Interviewer: The target is ribosomal RNA small subunit methyltransferase G from Chloroflexota, possibly just one domain of it: MSACLALRGTPMKRVIDVGTGAGFPGLPLKILYPQMHLTLVESVGKKTAFCQHLINRLELTGVDVIHLRAETLGQMREHREQYDWAIARAVAMMPILLEYLLPLVRVGGSALAMKGENGPAESHAAEPAAQLLGGRLRQLTPLTLPGVVETRYLVVIDKVAATPEKYPRRVGIPSKRPLGKKA

The starting design is a 68-residue minibinder: DSYDKIYEEVKEGLKSIKKNPEFVFPLFDEIDEKIDAMDDDDDDYEILVEIYIYILRGLKKLIKKRIK

In silico complex, binder last:
């Protein structure tokens, strides 16, 4: 009841939401799991200000907002491989998203990506990128709201090995040259 | 007018979350899209803030009722 199926198997003590936008899905998850420590990462100042405003209005504790690029954060000692879960909505193609997420996840932790109808195809196509980054696809959980035609997918990738120090590459490179593709 | 529709969608979404917490994941898609599209003119900003707070307080209420 209290636990989402996709989030089972890995403790939720330290969770980071990358490209959080308006605090989604991080803030709703913090409400559902108040004991976790949540870090919200967003590179757009307007969006980080919005997140901080919500945190203040709701008097939430155990939530940090970081105004940085994921590529920068993933190379910082205090964040790299420090999180039980790295979570993101579909803010990029899967290989790009995994390069943002997996360097932040501790070995034994997991990444979760929210994807639309093409989630299964994107996830399978991204398996080479996942492997390069130390991850392995574990689960695709279909999610269908009553009255909504489109199926959503919660994609879980386990961190099974350390991410090579080369990754994440510098700001902008992951989106320009996604992993697992040849020019 | 467009925000009235969002409020109704939120009310239905909260009912779904009550039954299955995993439905929290799709609930915010429309609101997040509007925040992503927002310019620095703040006419809609406070409306979106209040909608989001309404949702989050609704989630808190659901959790509080489950703790007996």
């Amino acid at each position: 009841m209290s636990a989402c199926l996709a989030l089972r198997g890995t403790p939720m003590k330290r969770v980071i939401d990358v490209g959080t936008g308006a605090g989604f899905p991080g803030l709703p998850l913090k409400i559902l799991y108040p004991q976790m420590h949540l870090t919200l990462v967003e590179s757009v100042g307007k969006k980080t200000a919005f997140c901080q405003h919500l945190i203040n209005r709701l008097e939430l504790t155990g939530v940090d907002v970081i105004h940085l690029r994921a590529e920068t954060l993933g190379q910082m000692r205090e964040h790299r491989e420090q999180y039980d879960w790295a979570i993101a909505r579909a803010v990029a193609m899967m290989p790009i998203l995994l390069e943002y997420l997996l360097p932040l996840v501790r070995v034994g932790g997991s990444a979760l990506a929210m994807k639309g109808e093409n989630g299964p195809a994107e996830s399978h196509a991204a398996e080479p990128a996942a492997q390069l980054l130390g991850g392995r696809l574990r689960q695709l959980t279909p999610l269908t709201l009553p009255g909504v035609v489109e199926t959503r997918y919660l994609v879980v990738i386990d961190k099974v090995a350390a991410t090579p120090e080369k990754y994440p590459r510098r700001v902008g490179i992951p989106s320009k040259r996604p992993l697992g593709k040849k020019a | 007018d467009s925000y009235d529709k969002i409020y109704e969608e939120v009310k239905e979404g909260l009912k779904s979350i009550k039954k299955n917490p995993e439905f929290v994941f799709p609930l915010f898609d429309e609101i997040d899209e509007k925040i992503d599209a927002m310019d620095d003119d703040d006419d809609d900003y406070e409306i979106l803030v209040e909608i989001y707070i309404y949702i989050l307080r609704g989630l808190k209420k659901l959790i509080k009722k489950r703790i007996k």

Where do they meet?

Designer: Binder helices 2 and 3 cover a hydrophobic surface that includes the target's F24, P28, F50 and L145, bordered by its R57, R89 and R152. Nothing here comes from an assay: the structures and all effects on binding are model predictions.

Interviewer: What does D32→E do in the binder's helix 2?

Designer: It is predicted to be neutral. Either acid forms a salt bridge with target R89 and hydrogen-bonds to the backbone of target A22, so the extra length seems to add nothing. D32 stays.

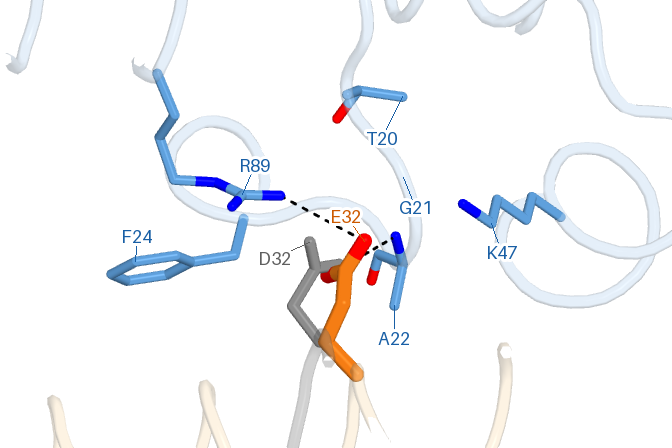
D32→E near target A22 and R89, with the old side chain gray, the new one orange and target residues blue. These views use one predicted model apiece and draw its polar contacts as dashes; the discussion ignores those that don't recur across predictions.

Interviewer: And P26→G, in the same helix?

Designer: The mutant is about as likely to bind, by the model. Proline rests against target L145, while glycine only grazes the area, which suggests that the ring is dispensable in this design. The starting sequence stands.

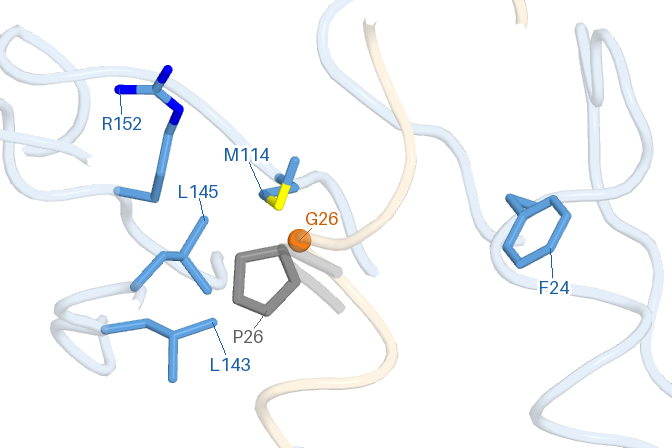
P26→G beside target M114, L143 and L145.

Interviewer: What about E50→L with I63→L, in helix 3?

Designer: The pair is expected to reduce affinity. Position 63 touches target L32 either way, but leucine at 50 cannot keep the salt bridge to target R57. That loss is the likelier cause, though the mutations aren't tested separately.

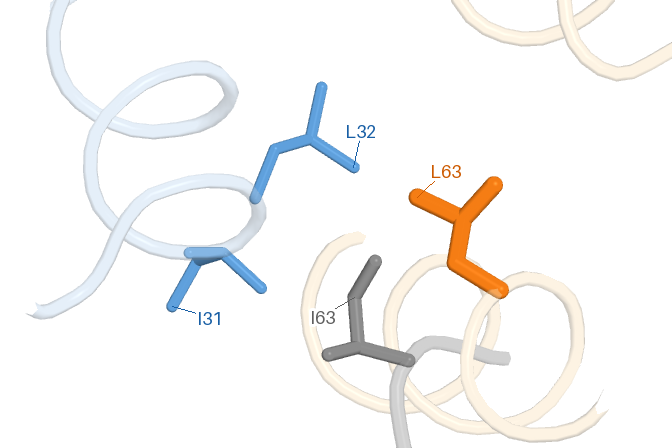
I63→L beside target I31 and L32.

Interviewer: How do F28→W and I35→N fare in helix 2?

Designer: They are predicted to be deleterious, and the model cannot place this binder with confidence. Originally F28 lies against target F24 and P28, and I35 against target A22 and F50. A larger ring might crowd the first spot and a polar amide might suit the second poorly, but either explanation is a guess.

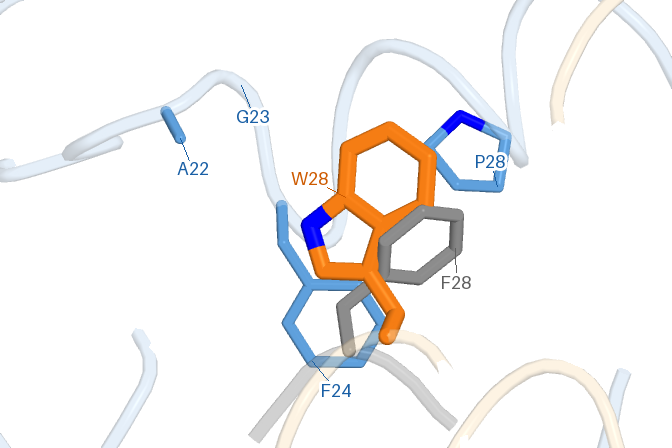
F28→W near target F24 and P28.

Interviewer: And D36→E, further along that helix?

Designer: This mutant is more likely to bind, by the model, and becomes the best design so far. Aspartate forms a salt bridge with target K47, whereas glutamate has no lasting partner. Elsewhere, binder L27, D29 and L48 gain contact with target L145, M114 and F50, respectively, while binder D32 and M38 lose hydrogen bonds and I35 leaves target F50. The binder may settle differently, but the local contacts don't explain the gain.

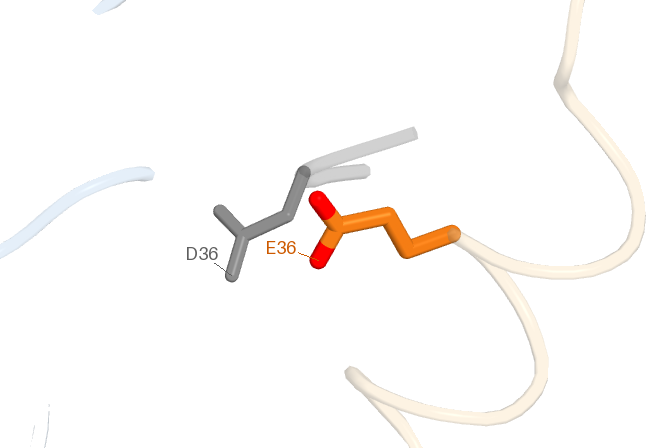
D36→E, with the old binder laid onto the new pose and no target residue close enough to draw.

Interviewer: With E36 in place, what does P26→I do?

Designer: It is expected to reduce affinity. Isoleucine touches the same target residues as proline now does, L143, L145 and R152, but helix 3 loses some packing against target F50, H53 and L58. Since glycine was tolerated, the branched bulk may be nudging the binder out of position.

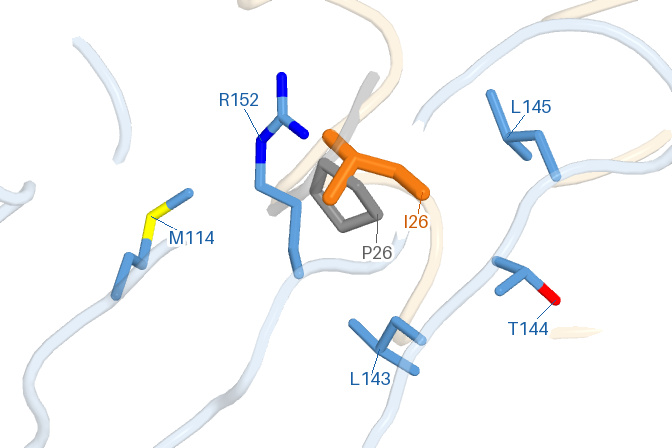
P26→I among target L143, L145 and R152.

Interviewer: Suppose P26→I comes with I17→Y, in helix 1?

Designer: By the model, that mutant is less likely to bind. I17 has no stable contact, and tyrosine merely brushes target M1. I26 keeps target L145 and reaches V148, but leaves L143 and R152. Because P26→I is unfavorable alone, tyrosine's share is unclear.

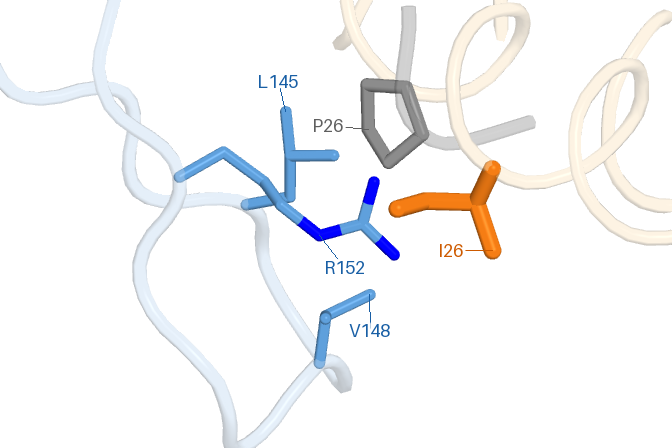
P26→I near target L145, V148 and R152, with the old binder laid onto the new pose.

Interviewer: What happens with E30→M, in helix 2?

Designer: The predicted effect is deleterious. Glutamate pairs with target R152, while uncharged methionine hardly reaches target V148, apparently a poor exchange for a salt bridge.

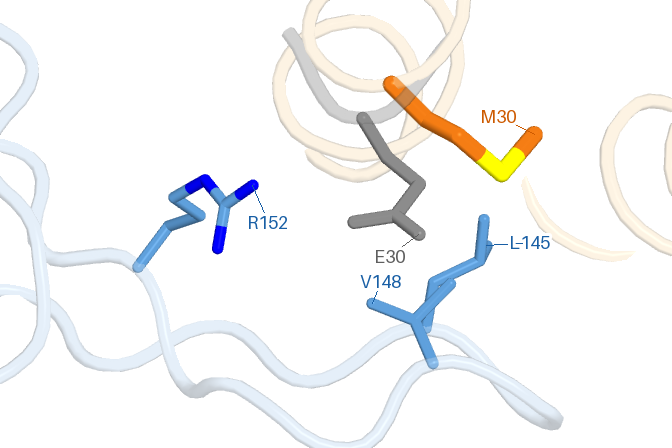
E30→M near target V148 and R152.

Interviewer: And R57→L with L59→I, in the binder's helix 3?

Designer: Together they are expected to reduce affinity. Leucine removes a like-charge encounter between binder R57 and target R57, and packs against target L58. However, isoleucine at 59 loses target P28, keeping I31 and L32, and other helix 3 contacts slip. Lost packing may outweigh the relieved repulsion, though neither mutation is isolated.

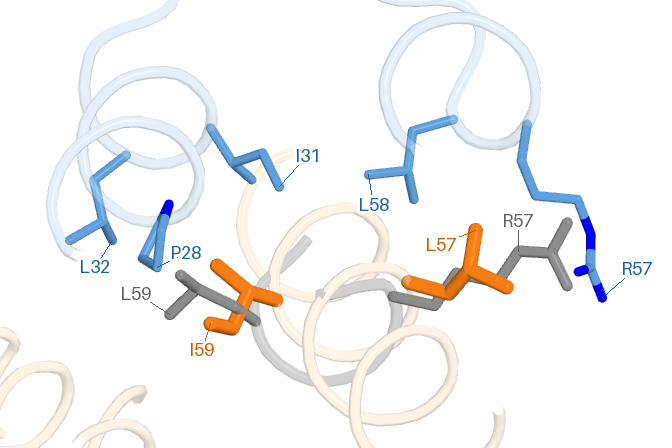
R57→L and L59→I near target P28, I31, R57 and L58.

Interviewer: What about E9→F, in helix 1?

Designer: It is predicted to be beneficial and joins E36 in the best design so far. Glutamate only skims target V148, whereas phenylalanine packs against it, plausibly because a nonpolar ring suits valine better than a charge does. Binder F25 also gains target L7, and binder D32 gains target F24.

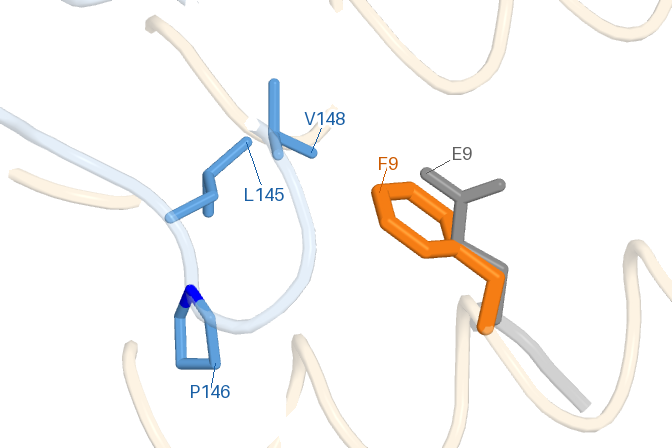
E9→F beside target L145, P146 and V148.

Interviewer: How does P26→I behave alongside F9?

Designer: It makes the design less likely to bind, by the model. Its own target partners remain L143, L145 and R152, while binder D32 loses target F24. The contacts explain little, although a small displacement would fit.

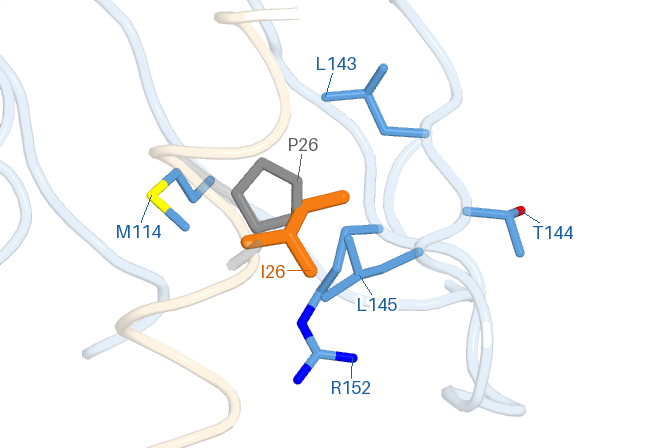
P26→I near target M114, L143, L145 and R152.

Interviewer: And E30→M on this background?

Designer: Affinity is expected to fall. Both side chains now pack against target V148, but only glutamate also pairs with target R152, which points to the value of its charge.

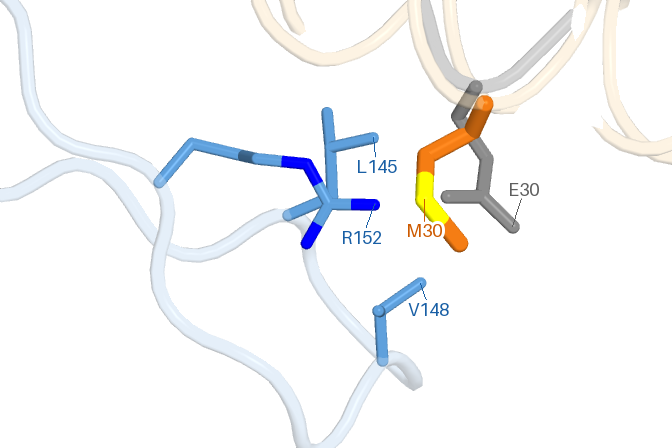
E30→M beside target L145, V148 and R152.

Interviewer: What of S16→D in helix 1, with L56→M in helix 3?

Designer: That combination is predicted to be deleterious. Aspartate presses against target P146, which serine scarcely meets, and methionine keeps leucine's hydrophobic partners, including target F24, P28 and I31. Binder V24 and L27 lose some packing. A charge against proline or a more flexible side chain at 56 could be responsible.

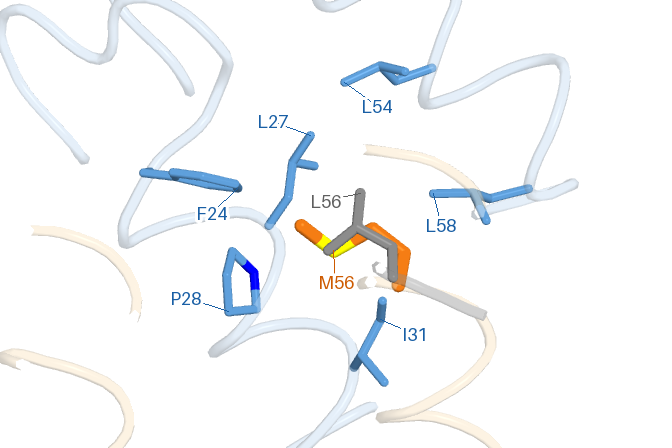
L56→M among target F24, L27, P28, I31 and L58.

Interviewer: How about P26→I with D29→E, both in helix 2?

Designer: The model makes this mutant less likely to bind. I26 adds contact with target T144. But where D29 forms salt bridges to target R89 and R152, glutamate keeps only R152 and also leaves target M114. Either mutation could contribute.

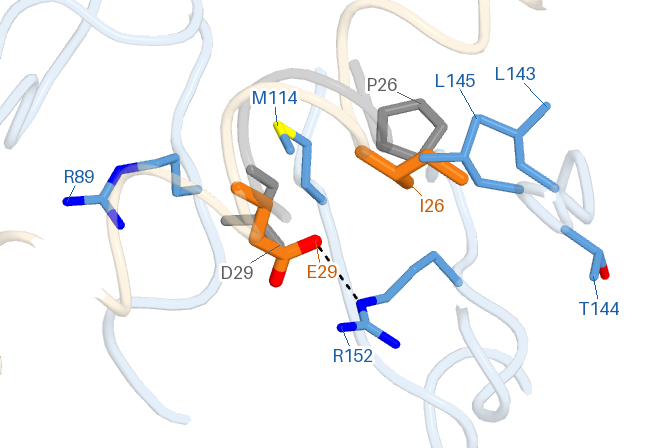
P26→I and D29→E near target R89, M114, T144 and R152.

Interviewer: And D29→E alone?

Designer: It is expected to reduce affinity. Glutamate touches target M114 and R152 but forms neither salt bridge, and binder E30 ends up near the like charge of target E150. The shorter aspartate seems better spaced to sit between the arginines.

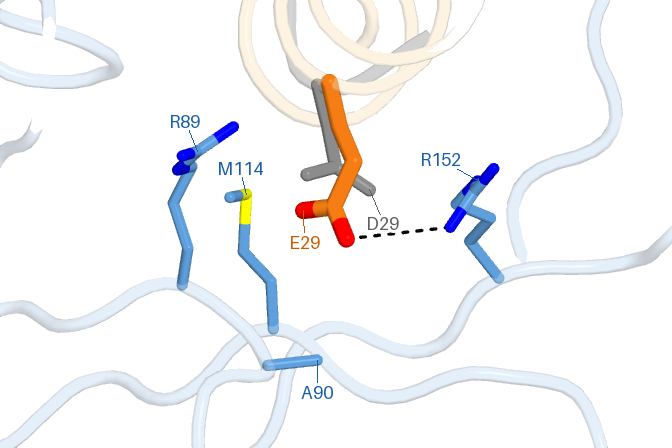
D29→E near target R89, M114 and R152.

Interviewer: What do L59→F and K60→R do in helix 3?

Designer: The pair is predicted to be beneficial, and both are kept. Phenylalanine retains target P28 and I31, perhaps covering them more fully. Arginine still lies against target I31 and adds a hydrogen bond to the backbone of target L58. Binder R57 also gains one to the backbone of target R57, although some packing is lost elsewhere. Neither mutation can take the credit alone.

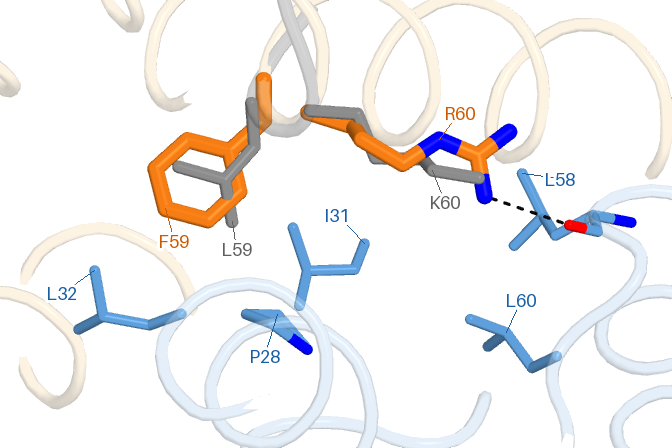
L59→F and K60→R near target P28, I31 and L58.

Interviewer: Which design comes out best overall?

Designer: The one carrying E9→F, D36→E, L59→F and K60→R. By the model, it is far more likely to bind than the starting design, and its interface is predicted with confidence. Its sequence is: DSYDKIYEFVKEGLKSIKKNPEFVFPLFDEIDEKIEAMDDDDDDYEILVEIYIYILRGFRKLIKKRIK

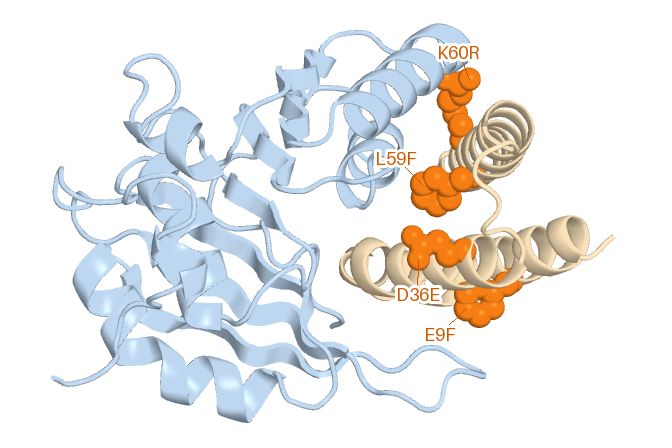
The whole final complex, with the target pale blue, the binder pale orange and side chains that differ from the start as orange spheres.

Interviewer: So what does this target want from a binder?

Designer: The predictions favor a hydrophobic center with acids along its edge. Binder V24, F25, F28, L56 and F59 cover the surface around target P25, P28 and I31, while Y52 and I53 meet the target helix carrying L54. Binder F23 and P26 lie against target L143 and L145, and an aromatic ring at 9 reaches target V148.

Binder D29, E30, D32 and E33 supply negative charge to target R89 and R152, and binder E50 pairs with target R57. Position 29 prefers aspartate, while 32 accepts either acid. Glutamate is favored at 36 despite having no steady contact, and arginine at 60 is favored together with F59.

The predictions argue against isoleucine at 26, lengthening the acid at 29, and trading the salt bridge at 30, or probably at 50, for a nonpolar side chain. They also caution against combining a larger ring at 28 with a polar residue at 35.